The target is barstar, the barnase inhibitor, from Micromonosporaceae.

Target sequence: MALFRRSRSRFPADMPRWLETFGRYTFDLHSGIDDGEMWSRIATFHEMARSDRDGFLTDLRAVVADDRGGFATFGAARVVWELFGGDALHLPAALPIIDAGIAFKRARGLPTGALTGYEMQRLRQTD

Starting minibinder sequence: MTKEEKEQAKIAEEMDKVFGEAMRKLTKLPKPVAKLKRKQDSGEAFTPEDVKLFRKFKKEFYKRKAQ

Predicted structure:
Amino acid sequence: MALFRRSRSRFPADMPRWLETFGRYTFDLHSGIDDGEMWSRIATFHEMARSDRDGFLTDLRAVVADDRGGFATFGAARVVWELFGGDALHLPAALPIIDAGIAFKRARGLPTGALTGYEMQRLRQTD
Amino acid sequence: MTKEEKEQAKIAEEMDKVFGEAMRKLTKLPKPVAKLKRKQDSGEAFTPEDVKLFRKFKKEFYKRKAQ
């Protein structure tokens, strides 16, 4: 119900686009996107997750399902790591997002050692 | 995993912890360190200069926190 939402020019209405932008920014160091703006958007994600964690994770999973392994998937995975760190490894609702982000990196040919520490920990969980 | 991959993963784990803590406290990282975080998030390998920069930041971050 888009008409229910307040007129904030920020994030919920554009979530898939913002996740794609964040994913491209994180992966492509020459994206031209301002670091300060991206970290301001992370603060918005923090507030959304603090307000309604389960709803936020459900929204992220929906974007990942529609994106089919694109940059919004990678962006969603990075948001999960930024918000929850290692705690995400123990949130069942976050695991599909995490796994999809690892799959994104592997599809691009990155070696196992190029994964973050938390991504390596996730692989060890499933080993 | 090769010896080099294990070393990169160990550095990455340490960066995950420090940058996560710094972002929750500071909301912004200095530009050179923000660049390191993007390398960490993307999976790009760290050079010796990257590691030196990270360790300098870690030392200063925890020094200020102890005050």

All structures and binding effects described here are computed predictions, not experimental measurements.

## Alanine at 41

The first variant changes D to A at position 41, in the binder's second helix. The starting design has no reliable placement on the target, so D41 has no contacts we can name. Is binding diminished? Yes, it is predicted to be. The variant cannot be placed either, and the start remains our working design.

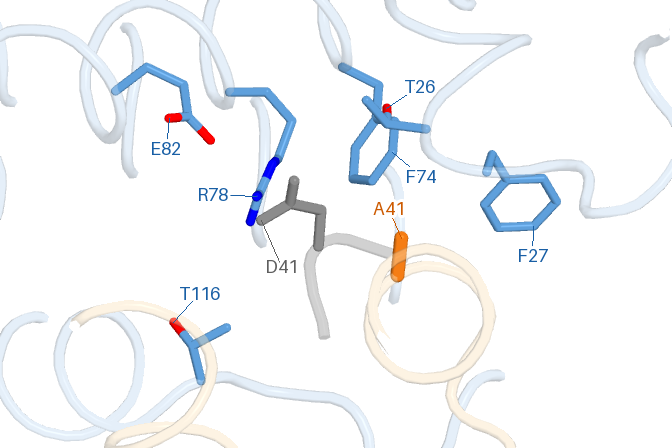
D to A at position 41, with the old side chain gray, the new one orange, and target residues including T26, R78 and E82 blue. Dashes in these pictures mark polar contacts in a single prediction; a bond that most other predictions lack is treated as absent in the text.

## Tyrosine at 16

Would D to Y at position 16, replacing a first-helix acid with an aromatic ring, hurt the binder's grip? Yes, it is expected to weaken binding. Neither residue has dependable contacts to tell us why.

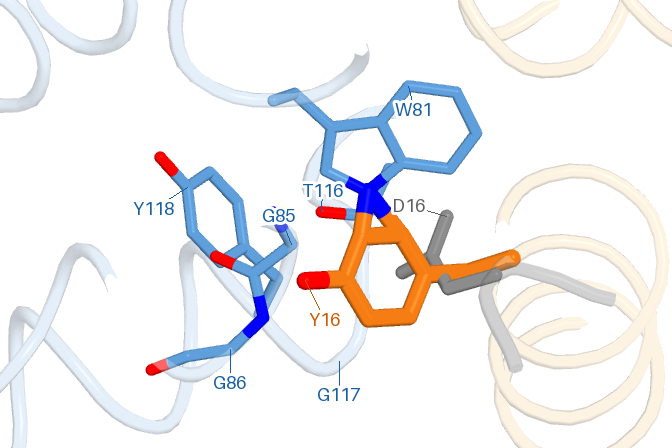
D to Y at position 16, with target W81, G117 and Y118.

## Proline at 41

Does D to P at position 41 make the binder bind better? No, it is predicted to bind worse, with its placement still uncertain. Proline can disrupt a helix, but alanine also loses here, so the missing acid may be the common cause.

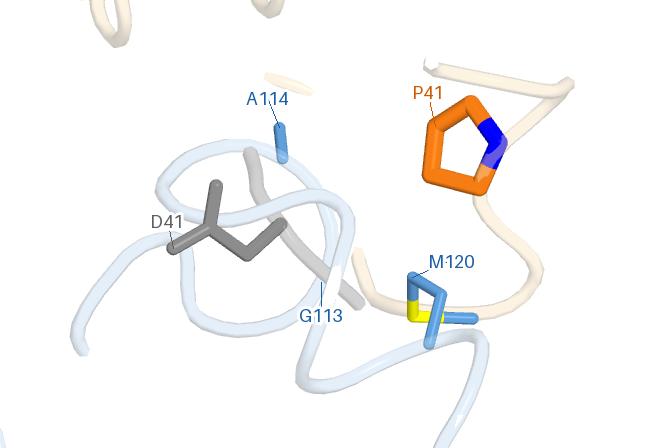
D to P at position 41, with the old binder laid onto the new pose beside target G113, A114 and M120.

## Tyrosine at 23

M to Y at position 23 trades a flexible first-helix side chain for a rigid ring. Is this a stronger or a weaker candidate? Weaker, the prediction suggests, though it offers no trustworthy structure to explain the loss.

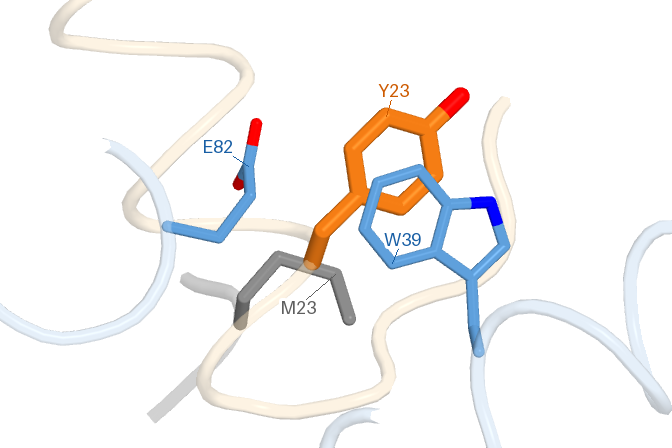
M to Y at position 23, with target W39 and E82.

## Alanine at 37, leucine at 38

K to A at position 37 and R to L at position 38 remove two positive charges from the second helix. Does the pair improve binding, or is it a liability? It is a predicted liability. The complex remains unresolved, and we cannot divide the blame between the mutations.

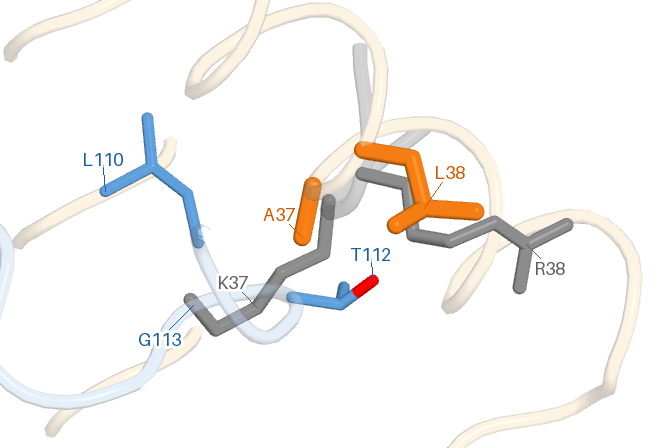
K to A at position 37 and R to L at position 38, with the old binder laid onto the new pose beside target L110, T112 and G113.

## Tryptophan at 16, methionine at 38

With D to W at position 16 and R to M at position 38, does the binder hold on as well as before? No, its modelled hold is poorer. Each helix gives up a charge for a hydrophobic group, and either exchange could be responsible.

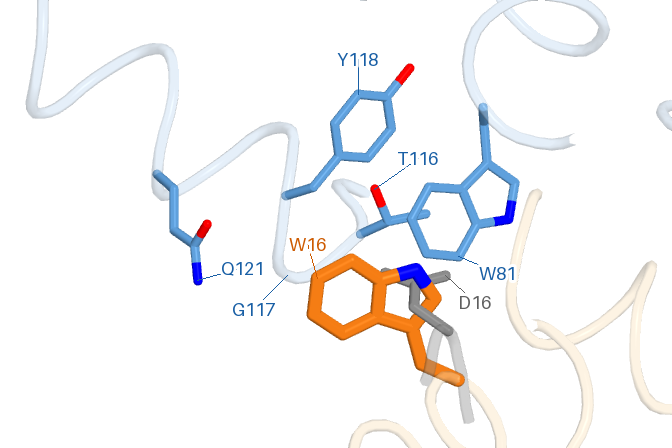
D to W at position 16, with target W81, Y118 and Q121.

## Leucine at 12, glutamate at 38

A to L at position 12 adds bulk, while R to E at position 38 reverses a charge. Is binding diminished? Yes, computed binding falls, again without usable contacts. Every variant replacing binder R38 has lost ground, but always with a second mutation present.

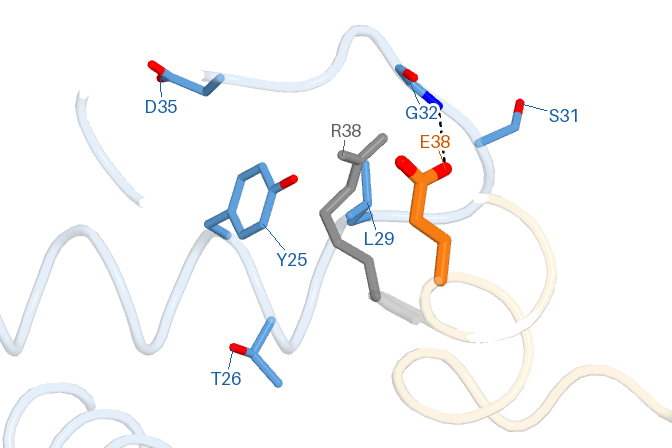
R to E at position 38, with target Y25, L29 and D35.

## Glutamate at 9, serine at 44

Still on the starting design, take A to E at position 9, in the first helix, and E to S at position 44, in a loop. Would they hurt the grip? No, they are predicted to improve it, and both enter the working design.

The binder now has a credible pose. Its E9 rests against target M120 and forms a salt bridge with R124, while its S44 only grazes target L29. The charge pairing is a plausible source of the gain, but neither mutation is tested alone.

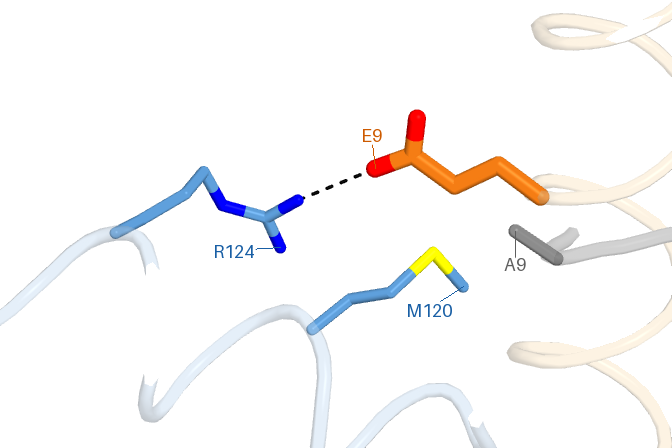
A to E at position 9, with target M120 and R124.

## Leucine at 39

Binder K39, in the second helix, lies against target L29. Does K to L at position 39 make binding better? No, predicted binding is far worse, and the pose becomes uncertain. Two leucines might seem natural partners, so this contact does not explain the drop.

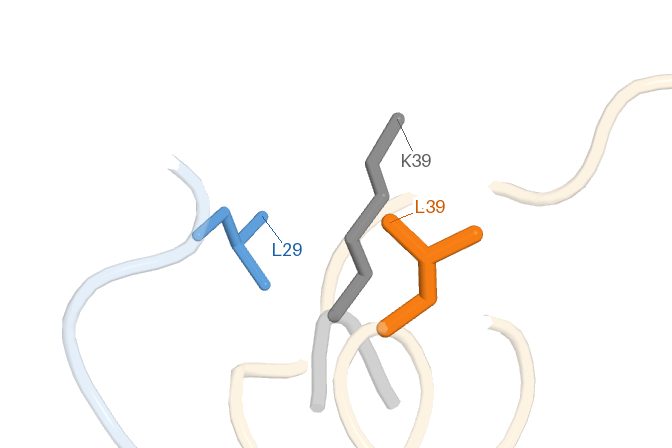
K to L at position 39, with target L29.

## Asparagine at 31

In the same helix, binder K31 just brushes target D35. Would K to N at position 31 give a stronger or a weaker candidate? Weaker, it seems from the prediction, with no settled placement. Lysine may supply a loose attraction to the acid that neutral asparagine cannot.

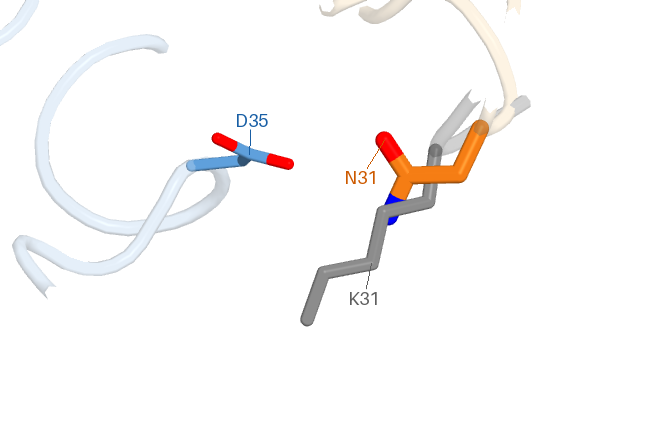
K to N at position 31, with the variant laid onto the earlier pose beside target D35.

## Aspartate at 12

Binder A12 makes glancing contact with target L115, T116, G117 and M120. Does A to D at position 12 improve binding, or is it a liability? It is predicted to be a serious liability, leaving no reliable pose. This spot probably has little room for anything larger, which would also fit the earlier loss involving leucine.

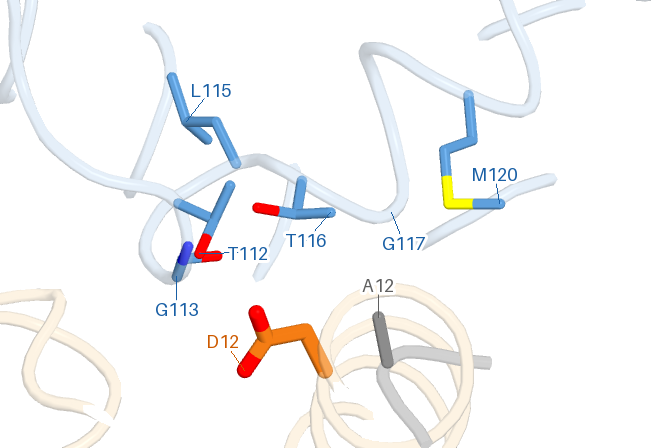
A to D at position 12, with target L115, T116, G117 and M120.

## Leucine at 16

Binder D16 sits against target G117 and Y118 and hydrogen-bonds to their backbone. After D to L at position 16, does the binder hold on as well? No, its computed hold is far weaker, and its position is in doubt. Aspartate can accept hydrogen bonds from backbone NH groups, and leucine cannot. A need for a short acceptor would fit the tyrosine and tryptophan variants too.

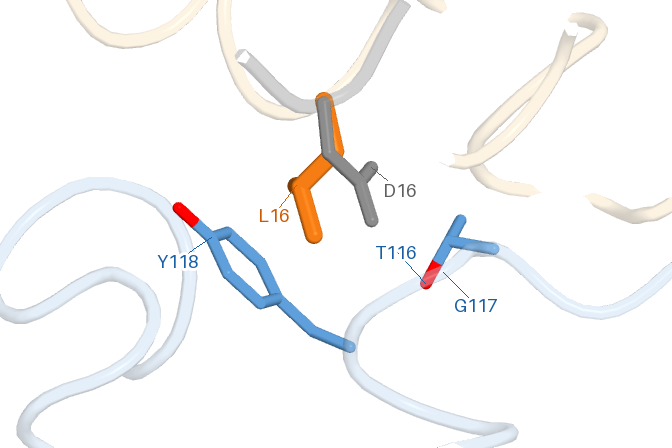
D to L at position 16, with the variant laid onto the earlier pose beside target T116, G117 and Y118.

## Alanine at 9, leucine at 40

Binder E9 meets target M120 and R124, while binder Q40, in the second helix, skims K105, A114 and T116. Is binding diminished by E to A at position 9 with Q to L at position 40? Yes, greatly, in the prediction, and no clear pose survives. Losing the salt bridge is a likely cause, although the leucine may contribute.

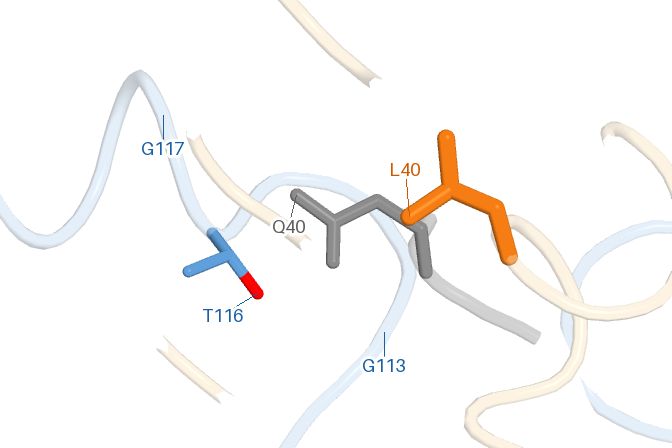
Q to L at position 40, with target G113, T116 and G117.

## Arginine at 26

Binder L26, in the loop between the first two helices, leans on target W39. Would L to R at position 26 hurt the grip? Yes, binding is expected to weaken. The new contacts are uncertain, but this tryptophan presumably prefers a compact hydrophobic neighbour to a long, charged one.

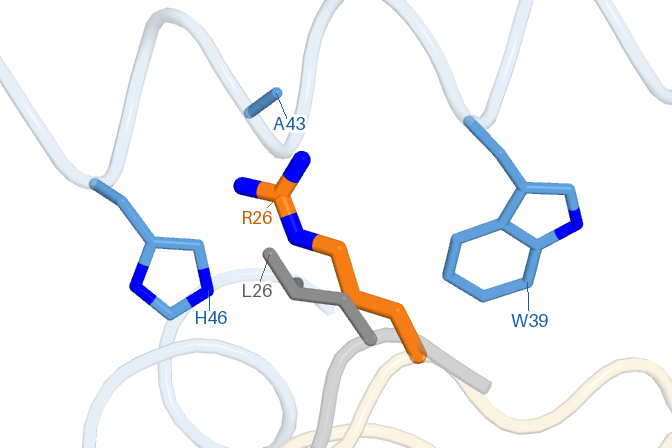
L to R at position 26, with target W39, A43 and H46.

## Tryptophan at 41

In the working design, D41 touches target T26 and R78, forms a salt bridge with R78 and makes a backbone hydrogen bond to K105. It also lies near the like charge of target E82. Does D to W at position 41 make binding better? No, it is modelled as far worse, with no dependable pose. Alanine, proline and tryptophan all lose here, suggesting that the salt bridge outweighs any repulsion from E82.

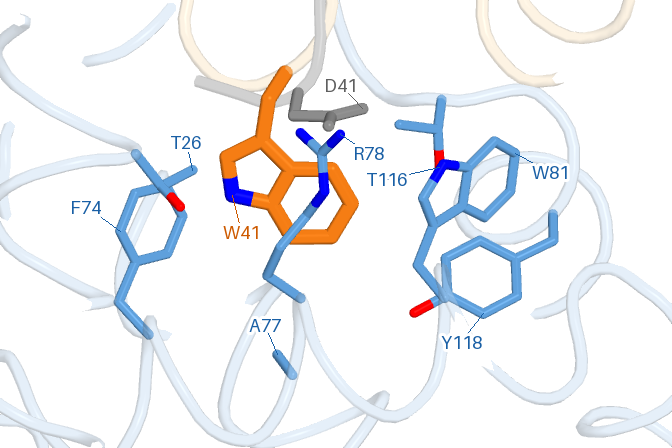
D to W at position 41, with target T26, F74, R78 and W81.

## Leucine at 13

Binder E13, in the first helix, forms a salt bridge with target R124. Would E to L at position 13 make a stronger or a weaker candidate? Stronger, by the prediction, and the mutation joins the working design.

L13 nestles against target G117 and Q121, and binder M1 now touches target R124. With binder E9 already pairing with that arginine, a second acid may be worth less than a nonpolar side chain covering the target's helix.

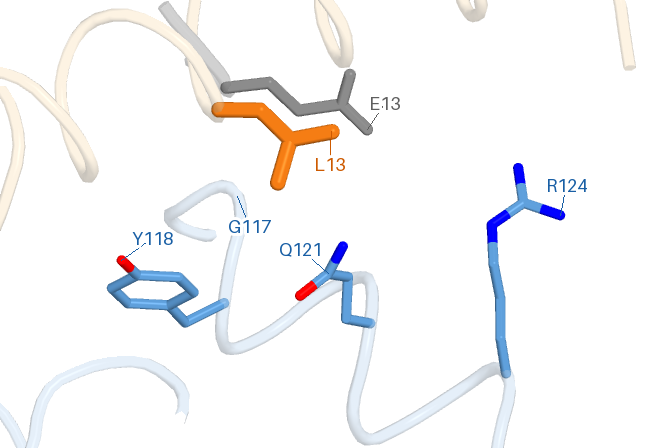
E to L at position 13, with target G117, Y118, Q121 and R124.

## Valine at 46

Binder F46 sits in a loop and makes no lasting contact with the target. Does F to V at position 46 improve binding, or is it a liability? It improves predicted binding greatly and is kept.

V46 has no consistent target contact either, and binder K39 and D41 lose their packing against target L29 and T26, respectively. The contacts do not explain the gain. Perhaps the smaller side chain changes how the binder's own fold settles.

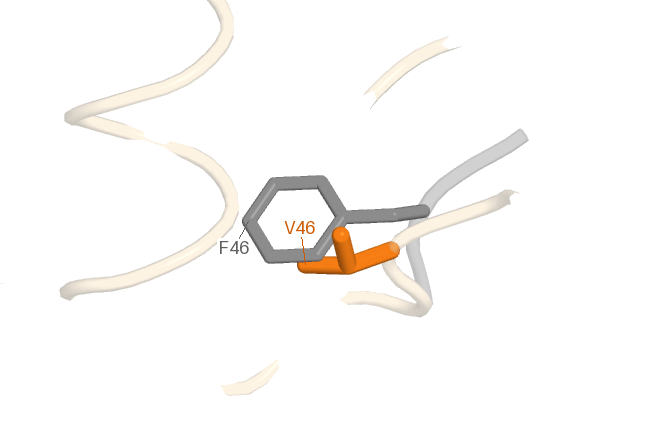
F to V at position 46, with no target residue close enough to be drawn.

## What the target wants

The best design carries E9, L13, S44 and V46. It has a confidently modelled interface and is predicted to bind far better than the start.

Final sequence: MTKEEKEQEKIALEMDKVFGEAMRKLTKLPKPVAKLKRKQDSGSAVTPEDVKLFRKFKKEFYKRKAQ

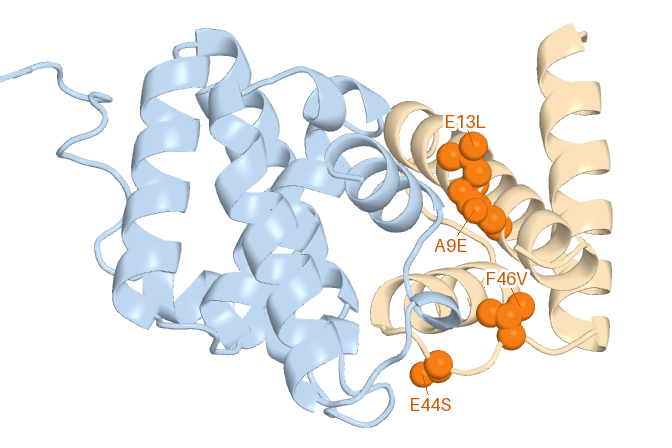
The final complex, with the target pale blue, the binder pale orange and side chains that differ from the start as orange spheres.

Along the binder's first helix, the predictions favor an acid at 9 for target R124, a small residue at 12, leucine at 13 against target G117, Y118 and Q121, and aspartate at 16 for the backbone of G117 and Y118. Binder Q8 adds a hydrogen bond to the backbone of target G113. Near target W39, the favored residues are hydrophobic, with methionine at 23 and leucine at 26.

On the second helix, they favor aspartate at 41 for target R78. The modelled interface also pairs binder K37 with target E82, sets binder S42 against F27, and has binder R38 hydrogen-bonding to the backbone of Y25, D28 and L29, though no variant isolates these three. Valine is favored over phenylalanine at 46, despite its lack of steady contact.

The predictions argue against replacing either aspartate with a hydrophobic residue, adding charge at 12 or 26, placing tyrosine at 23, or giving up the lysines at 31 and 39.